The starting design was a 64-residue minibinder with a pair of strands and two helices, and it had no convincing resting place on its target, a DUF4019 domain-containing protein from Lysobacter. Every structure and verdict here came from computation, with no affinity measured.

Target: MPGMNISHDAVPHVAALIRAAFRLLEEIDNGRMLDIWERASESARRMVPPQEVATAIVPFRESQGALVSRDWVGARRDPAEPQYLRLTFQSRFAGWVGEEMVTLEQEADGIWRLAGYGVLPADALDA

Starting binder: KKKIAFIGIFRFKGKQIPLIVIIKGPNKKEVDKFLKKLIKEAKKRGVKMSYSEAKKIFKYYFSR

Modelled complex:
Amino acid sequence: MPGMNISHDAVPHVAALIRAAFRLLEEIDNGRMLDIWERASESARRMVPPQEVATAIVPFRESQGALVSRDWVGARRDPAEPQYLRLTFQSRFAGWVGEEMVTLEQEADGIWRLAGYGVLPADALDA
Amino acid sequence: KKKIAFIGIFRFKGKQIPLIVIIKGPNKKEVDKFLKKLIKEAKKRGVKMSYSEAKKIFKYYFSR
Repeated sequence: MPGMNISHDAVPHVAALIRAAFRLLEEIDNGRMLDIWERASESARRMVPPQEVATAIVPFRESQGALVSRDWVGARRDPAEPQYLRLTFQSRFAGWVGEEMVTLEQEADGIWRLAGYGVLPADALDA
Repeated sequence: KKKIAFIGIFRFKGKQIPLIVIIKGPNKKEVDKFLKKLIKEAKKRGVKMSYSEAKKIFKYYFSR
């Protein structure tokens, strides 16, 4: 699906990567996590097999319920690891509010591909 | 009920360290499980990661 990768002809900007992450999250909302994981970075696909995604992450996301709203709230990039970009979203689901995280990895071809996904309840770190 | 889920690749000291983890809640015991699993995956790839370094990675991902 062409919406998951940034074109190599464009210098990646944070705004374009945020839009790409929203498209990835929409695919996850629509139950297509495995489809987008097949197009994740080579390292992610090799090191985390689809069976583990299917067994753990897909049922977990389904258990969160329908998306109500999602706002981008942050981007972080460690200068020591410039090929990684962490995007954070505040997300409301049918029964709770939490943060979603999307990690993108720029591969040797210059394309930023999915390398991580996480979901945390909003109150996960209050203790 | 409120689980933490994460799947992805960390880069640390030039190595790619995979992590897939679901923990049962945001408490000290469950965070410790997260950190120990991260350290274990790093060790498998020949990278020493201290508990302190693992905590920094955790805070980077799970704090504002």

Trial 1 combined F6P and R11N in the binder's first strand with F58K in its second helix. Without a reliable pose, none of the old residues had assignable contacts. The predicted call was worse, and the start remained the running best. The variant also failed to settle. Proline removes a backbone NH and suits strands poorly, but its share of the blame is unknown.

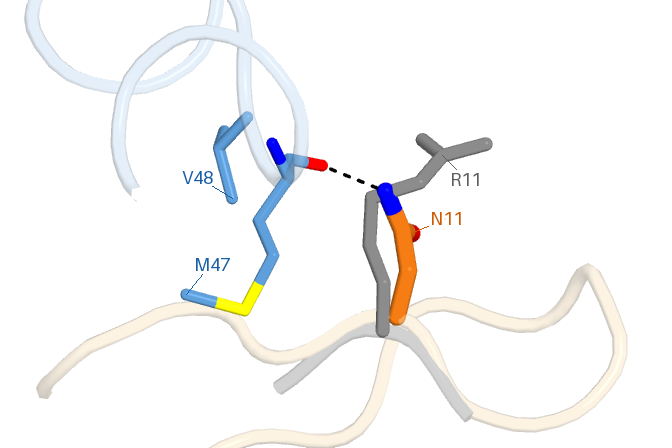
R11N near target M47 and V48, with the old binder laid onto the new pose; the old side chain is gray, the new one orange and target residues blue. Each close-up shows one of several predicted models, with close polar atoms joined by dashes; some don't hold up in repeat predictions, and the text doesn't count them.

Trial 2 returned to the still unplaced F6 with F6Y. The expected effect on affinity was beneficial, and the substitution was kept. The binder now had a defined pose, with its ring lying against M101, G116, Y117 and G118 of the target's sheet and hydrogen-bonding to target T103. Glycines leave a flat floor for an aromatic ring, and the added hydroxyl probably fixed its position.

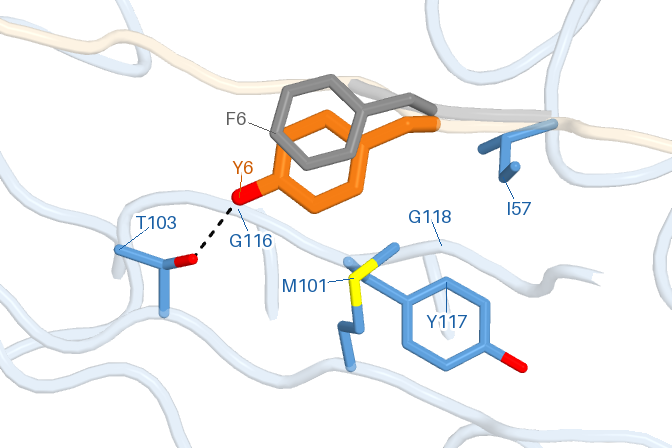
F6Y among target I57, M101, T103, G116, Y117 and G118.

Trial 3 paired I7V with G25R. Binder I7 had rested against target W37, V48 and I57 while its backbone paired with target Y117; G25, in a loop, had no lasting contact. Predicted recognition improved, and both were carried forward. V7 retained those interactions and added target V53, R25 stayed off the target, and binder R45 gained packing against target M47. Valine may have seated the strand more snugly, though neither substitution was tested alone.

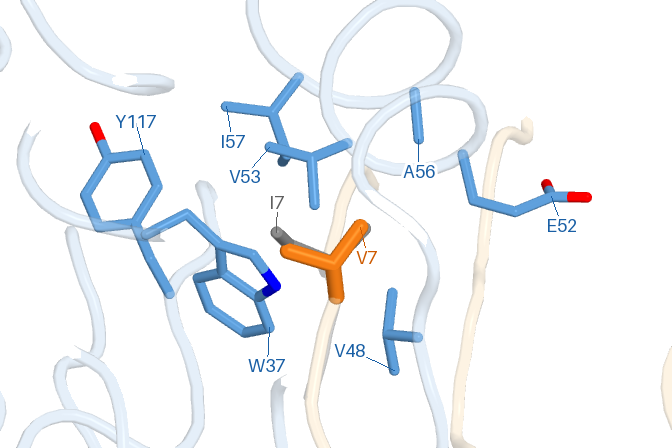
I7V with target W37, V48, E52, V53, A56, I57 and Y117.

Trial 4 was G8S, at a first-strand glycine that only grazed target W37, V48, A115 and G116. The modelled verdict was worse, so glycine stayed. Serine hydrogen-bonded to the backbone of target A115, but binder I9 lost its own backbone bond to that residue, and binder Y6 came away from target G116. Even a small side chain apparently disturbed the strand pairing.

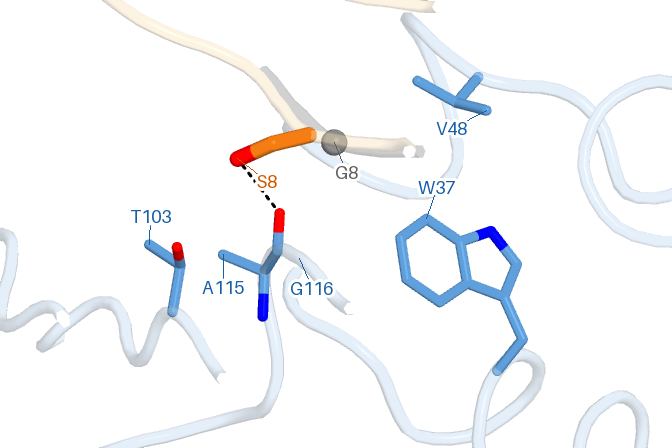
G8S beside target W37, V48, T103, A115 and G116.

Trial 5 made Y60D in the second helix, where tyrosine had leaned on target R76 and R86 and used its backbone to hydrogen-bond to the latter. Predicted affinity benefited, and the variant became the running best. D60 formed a salt bridge with target R86. A carboxylate presumably suited this pair of arginines better than a neutral ring did.

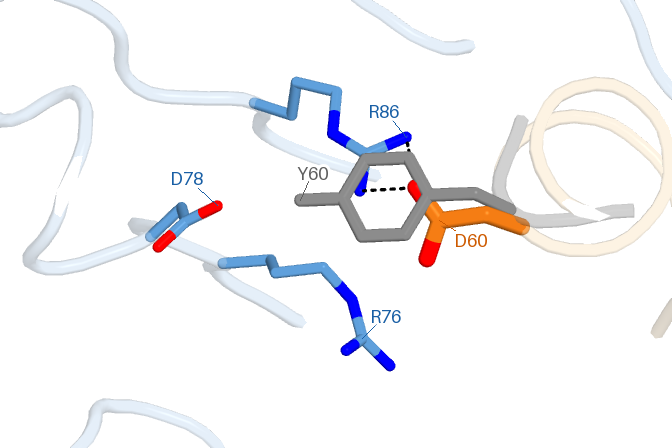
Y60D near target R76, D78 and R86.

Trial 6 tried V7L, at the valine nestled among target W37, V48, V53 and I57. Computed recognition was far poorer than in the running best, and no dependable pose remained. Leucine is hydrophobic too, so shape was the likely problem. Valine and isoleucine branch at the beta carbon and favor strands, whereas leucine branches farther out and may have crowded the pocket.

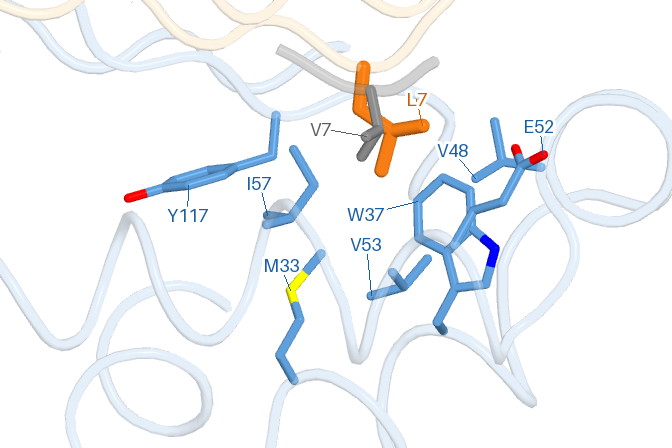
V7L with target M33, W37, V48, E52, V53, I57 and Y117.

Trial 7 introduced Y61Q, replacing a second-helix ring that lay against target R86 and M101. The prediction came out far worse, and tyrosine was retained. Q61 offered only a hydrogen bond from its backbone to target R86, while binder D60 lost its salt bridge and binder V7 lost touch with target V48. The ring had probably both covered the methionine and steadied the arginine for D60.

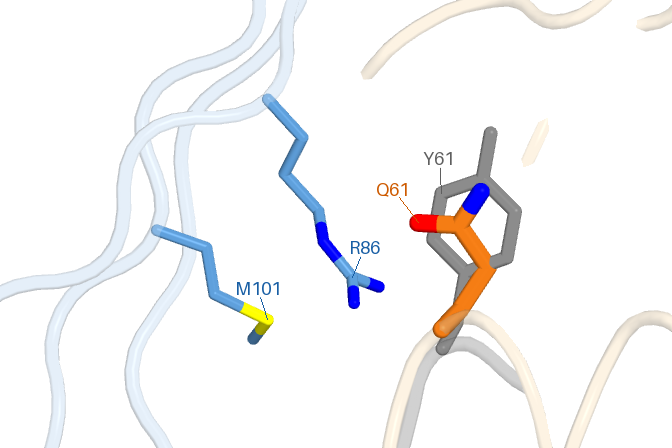
Y61Q beside target R86 and M101.

Trial 8 combined Y6K, Y61N and F62W. Binder Y6 had covered the target's glycine-rich patch, Y61 had touched target R86 and M101, and F62 had met target L120. The expected effect on affinity was severely detrimental, and all three were discarded. The binder could no longer be placed reliably. Removing both interface tyrosines was a plausible cause, leaving the tryptophan impossible to judge.

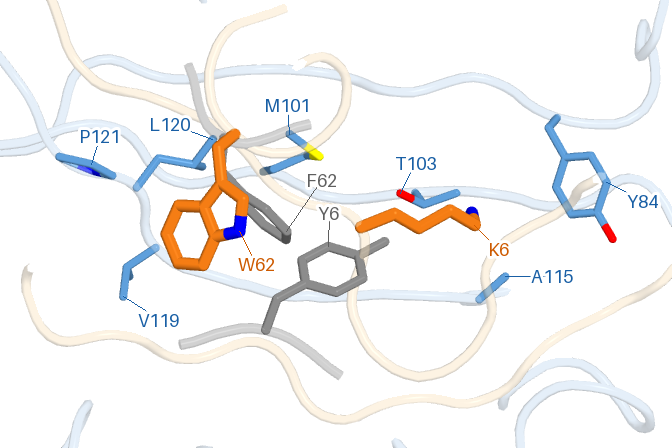
Y6K and F62W, with the variant laid onto the earlier design's pose, near target Y84, M101, T103, A115, V119, L120 and P121.

Trial 9 brought together Q16L and P18A in the second strand and R45L in the first helix. All three old residues had touched target M47, R45 only lightly, and Q16 had also hydrogen-bonded to target S43, Y84 and E105. Predicted recognition fell far below that of the running best, which stood. L16 and A18 still met the methionine, but L45 did not, and the hydrogen bonds were gone. Binder I22 gained target F60, while binder Y6 and V7 shed part of their packing. Losing the polar anchor may have shifted the binder, though the other substitutions could have contributed.

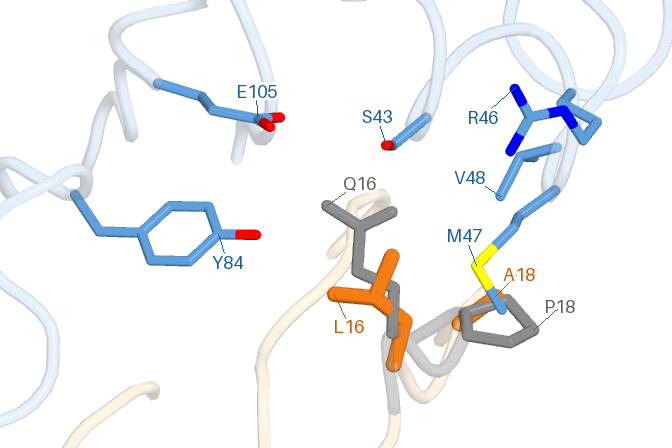
Q16L and P18A with target S43, R46, M47, V48, Y84 and E105.

Trial 10 made K2N, R11K and S63V. Binder K2 had brushed target A122, R11 had lain against target Y84 and salt-bridged to E81, and S63 had no steady partner. The predicted call was better, and all three were adopted. N2 skimmed target P121 and D123, K11 touched target E81 without the salt bridge, and V63 reached target L125. That hydrophobic contact might have helped, but the credit could not be divided.

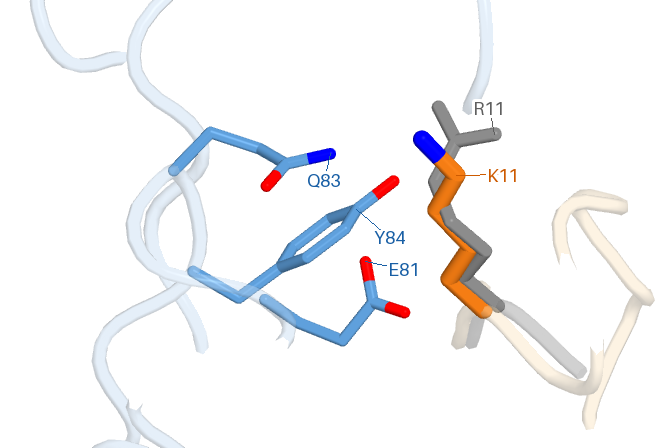
R11K near target E81, Q83 and Y84.

Trial 11 was R64K, at the binder's last residue, which had packed against and salt-bridged to target E99. No real effect on affinity was expected, and arginine stayed. Lysine reproduced both interactions, and binder N2 settled against target P121. Either positive side chain seemed adequate for this glutamate.

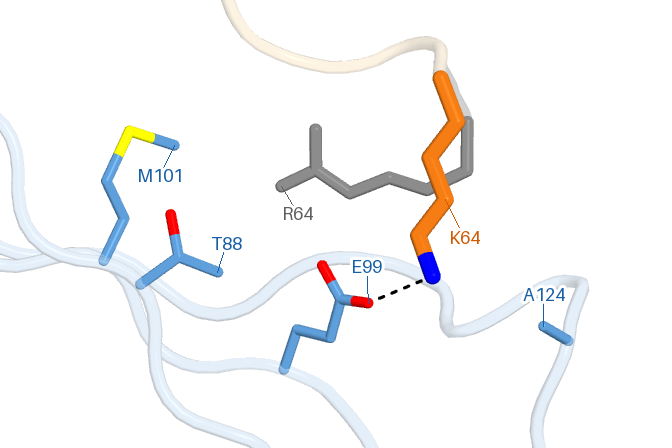
R64K with target T88, E99, M101 and A124.

Trial 12 tested I22D, at a second-strand residue lying against T55 and A56 of a target helix. Modelled recognition improved, making this the running best. D22 kept only the alanine contact and found no charged partner, so its own contacts did not explain the gain. Elsewhere, binder K3 hydrogen-bonded to the backbone of target A56 and binder R64 reached target L120, suggesting a small, favorable resettling.

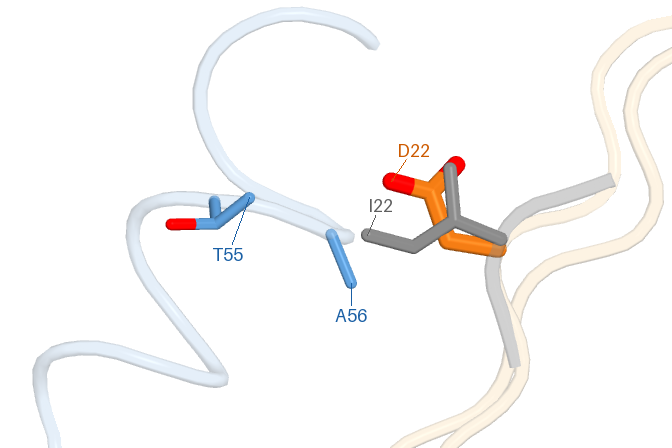
I22D beside target T55 and A56.

Trial 13 introduced V7K, where valine now contacted target W37, V53 and I57 and paired through its backbone with target Y117. The computed verdict was far worse, and valine remained. The pose became undefined, most likely because a long, charged side chain could not be buried in that hydrophobic pocket.

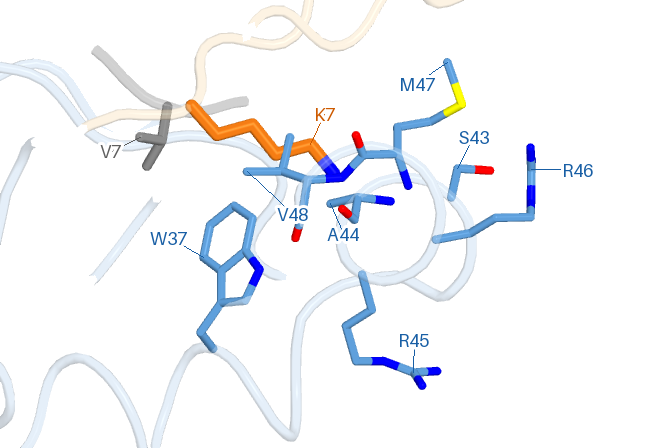
V7K, with the variant laid onto the earlier design's pose, near target W37, S43, A44, R45, R46, M47 and V48.

Trial 14 put V7I into the same pocket. Predicted affinity was essentially unaffected, and the running best was unchanged. Isoleucine preserved the valine's packing and backbone pairing and also touched target V48. Both beta-branched residues thus appeared to fit, which cautions against crediting the gain in trial 3 to I7V alone.

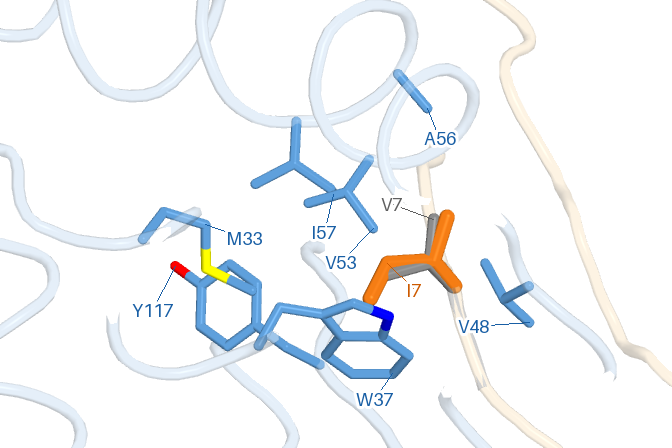
V7I among target M33, W37, V48, V53, A56, I57 and Y117.

Trial 15 was Q16E, at the glutamine then hydrogen-bonded to target S43 and Y84. Recognition was predicted to be about equal to that of the running best, so glutamine stayed. E16 kept the bond to S43 and salt-bridged to target R46, but lost the bond to Y84 and sat near the target's negatively charged E105. Binder I4, P26 and F58 also picked up target L125. Gains and penalties presumably cancelled.

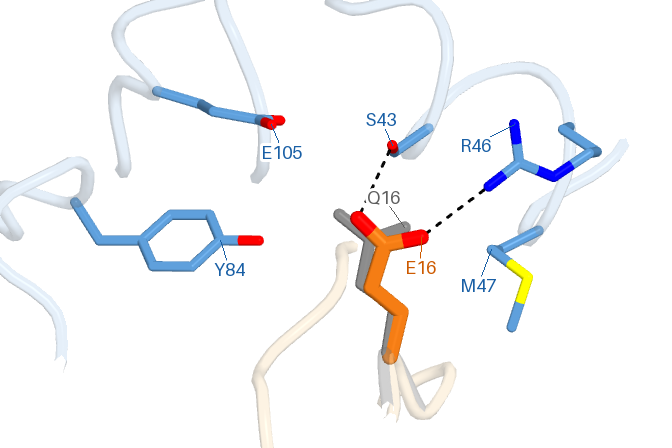
Q16E with target S43, R46, M47, Y84 and E105.

Trial 16 combined I4M, Y6R and K11R. Binder I4 had touched target L120, Y6 had lain across the sheet bonded to target T103, and K11 had met target E81 and Y84. The prediction was far worse, and none was kept. M4 held its contact and R11 regained the salt bridge to E81. R6 still reached target T103 and G118, but gave up the ring's other packing and put positive charge near target R86. Binder K3 lost its hydrogen bond, I9 its contact with target Y84, and D60 a salt bridge to target R76. Y6R was the likeliest culprit, though it was not isolated.

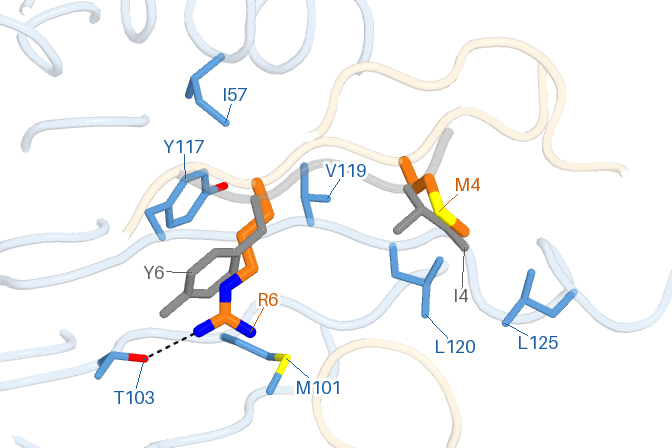
Y6R and I4M near target I57, M101, T103, Y117, V119, L120 and L125.

Trial 17 paired V21E with R64F. Binder V21 had just brushed target A56, while R64 had salt-bridged to target E99 and lain along L120 and L125. The expected effect on affinity was strongly detrimental, and the running best stood. E21 found no steady partner, and F64 only grazed target L125. Binder Y61 took over target M101 from F62 but lost its hydrogen bond to target R86, and binder K3 again lost its bond. Removing the terminal salt bridge plausibly mattered, although V21E may also have hurt.

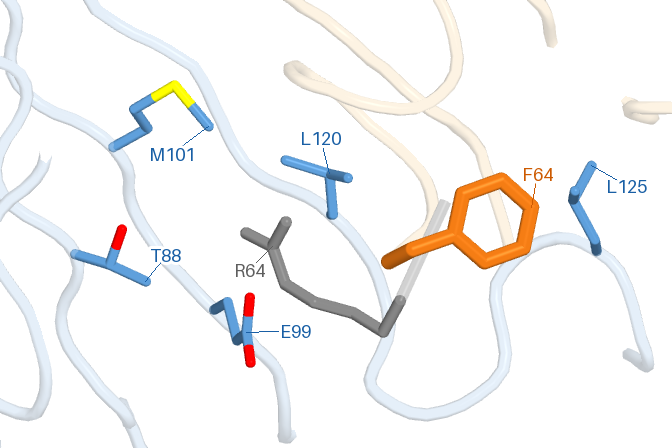
R64F with target T88, E99, M101, L120 and L125.

The overall best was the design from trial 12, carrying K2N, F6Y, I7V, R11K, I22D, G25R, Y60D and S63V. It had a confidently modelled interface and was predicted to bind far better than the start.

Final binder: KNKIAYVGIFKFKGKQIPLIVDIKRPNKKEVDKFLKKLIKEAKKRGVKMSYSEAKKIFKDYFVR

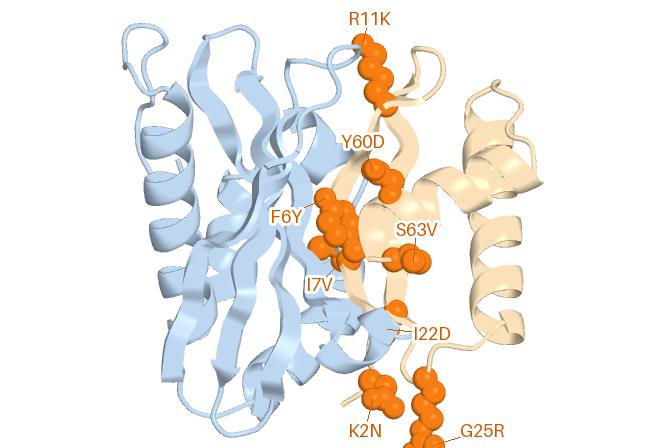
The whole final complex, with the target pale blue, the binder pale orange and side chains that differ from the start as orange spheres.

The predictions favored a binder that extended the target's sheet, pairing the backbones of binder A5, V7 and I9 with target V119, Y117 and A115. Along that strand they favored tyrosine at position 6, covering the glycine-rich floor and bonding to target T103; valine or isoleucine at 7, against target W37, V53 and I57; and glycine at 8. Around it, the preferred arrangement had aspartate at binder position 60 facing target R76 and R86, with tyrosine at 61 supporting it. Glutamine or glutamate served at 16, near target S43, and arginine or lysine at 64, opposite target E99. Aspartate beat isoleucine at 22, probably indirectly.

The predictions argued against leucine or lysine at 7, serine at 8 and glutamine at 61. Less conclusively, since these came in combinations, they discouraged positive charge at 6 and hydrophobic replacements at 16 or 64. A new hydrogen bond or salt bridge did not rescue variants that disturbed the central strand.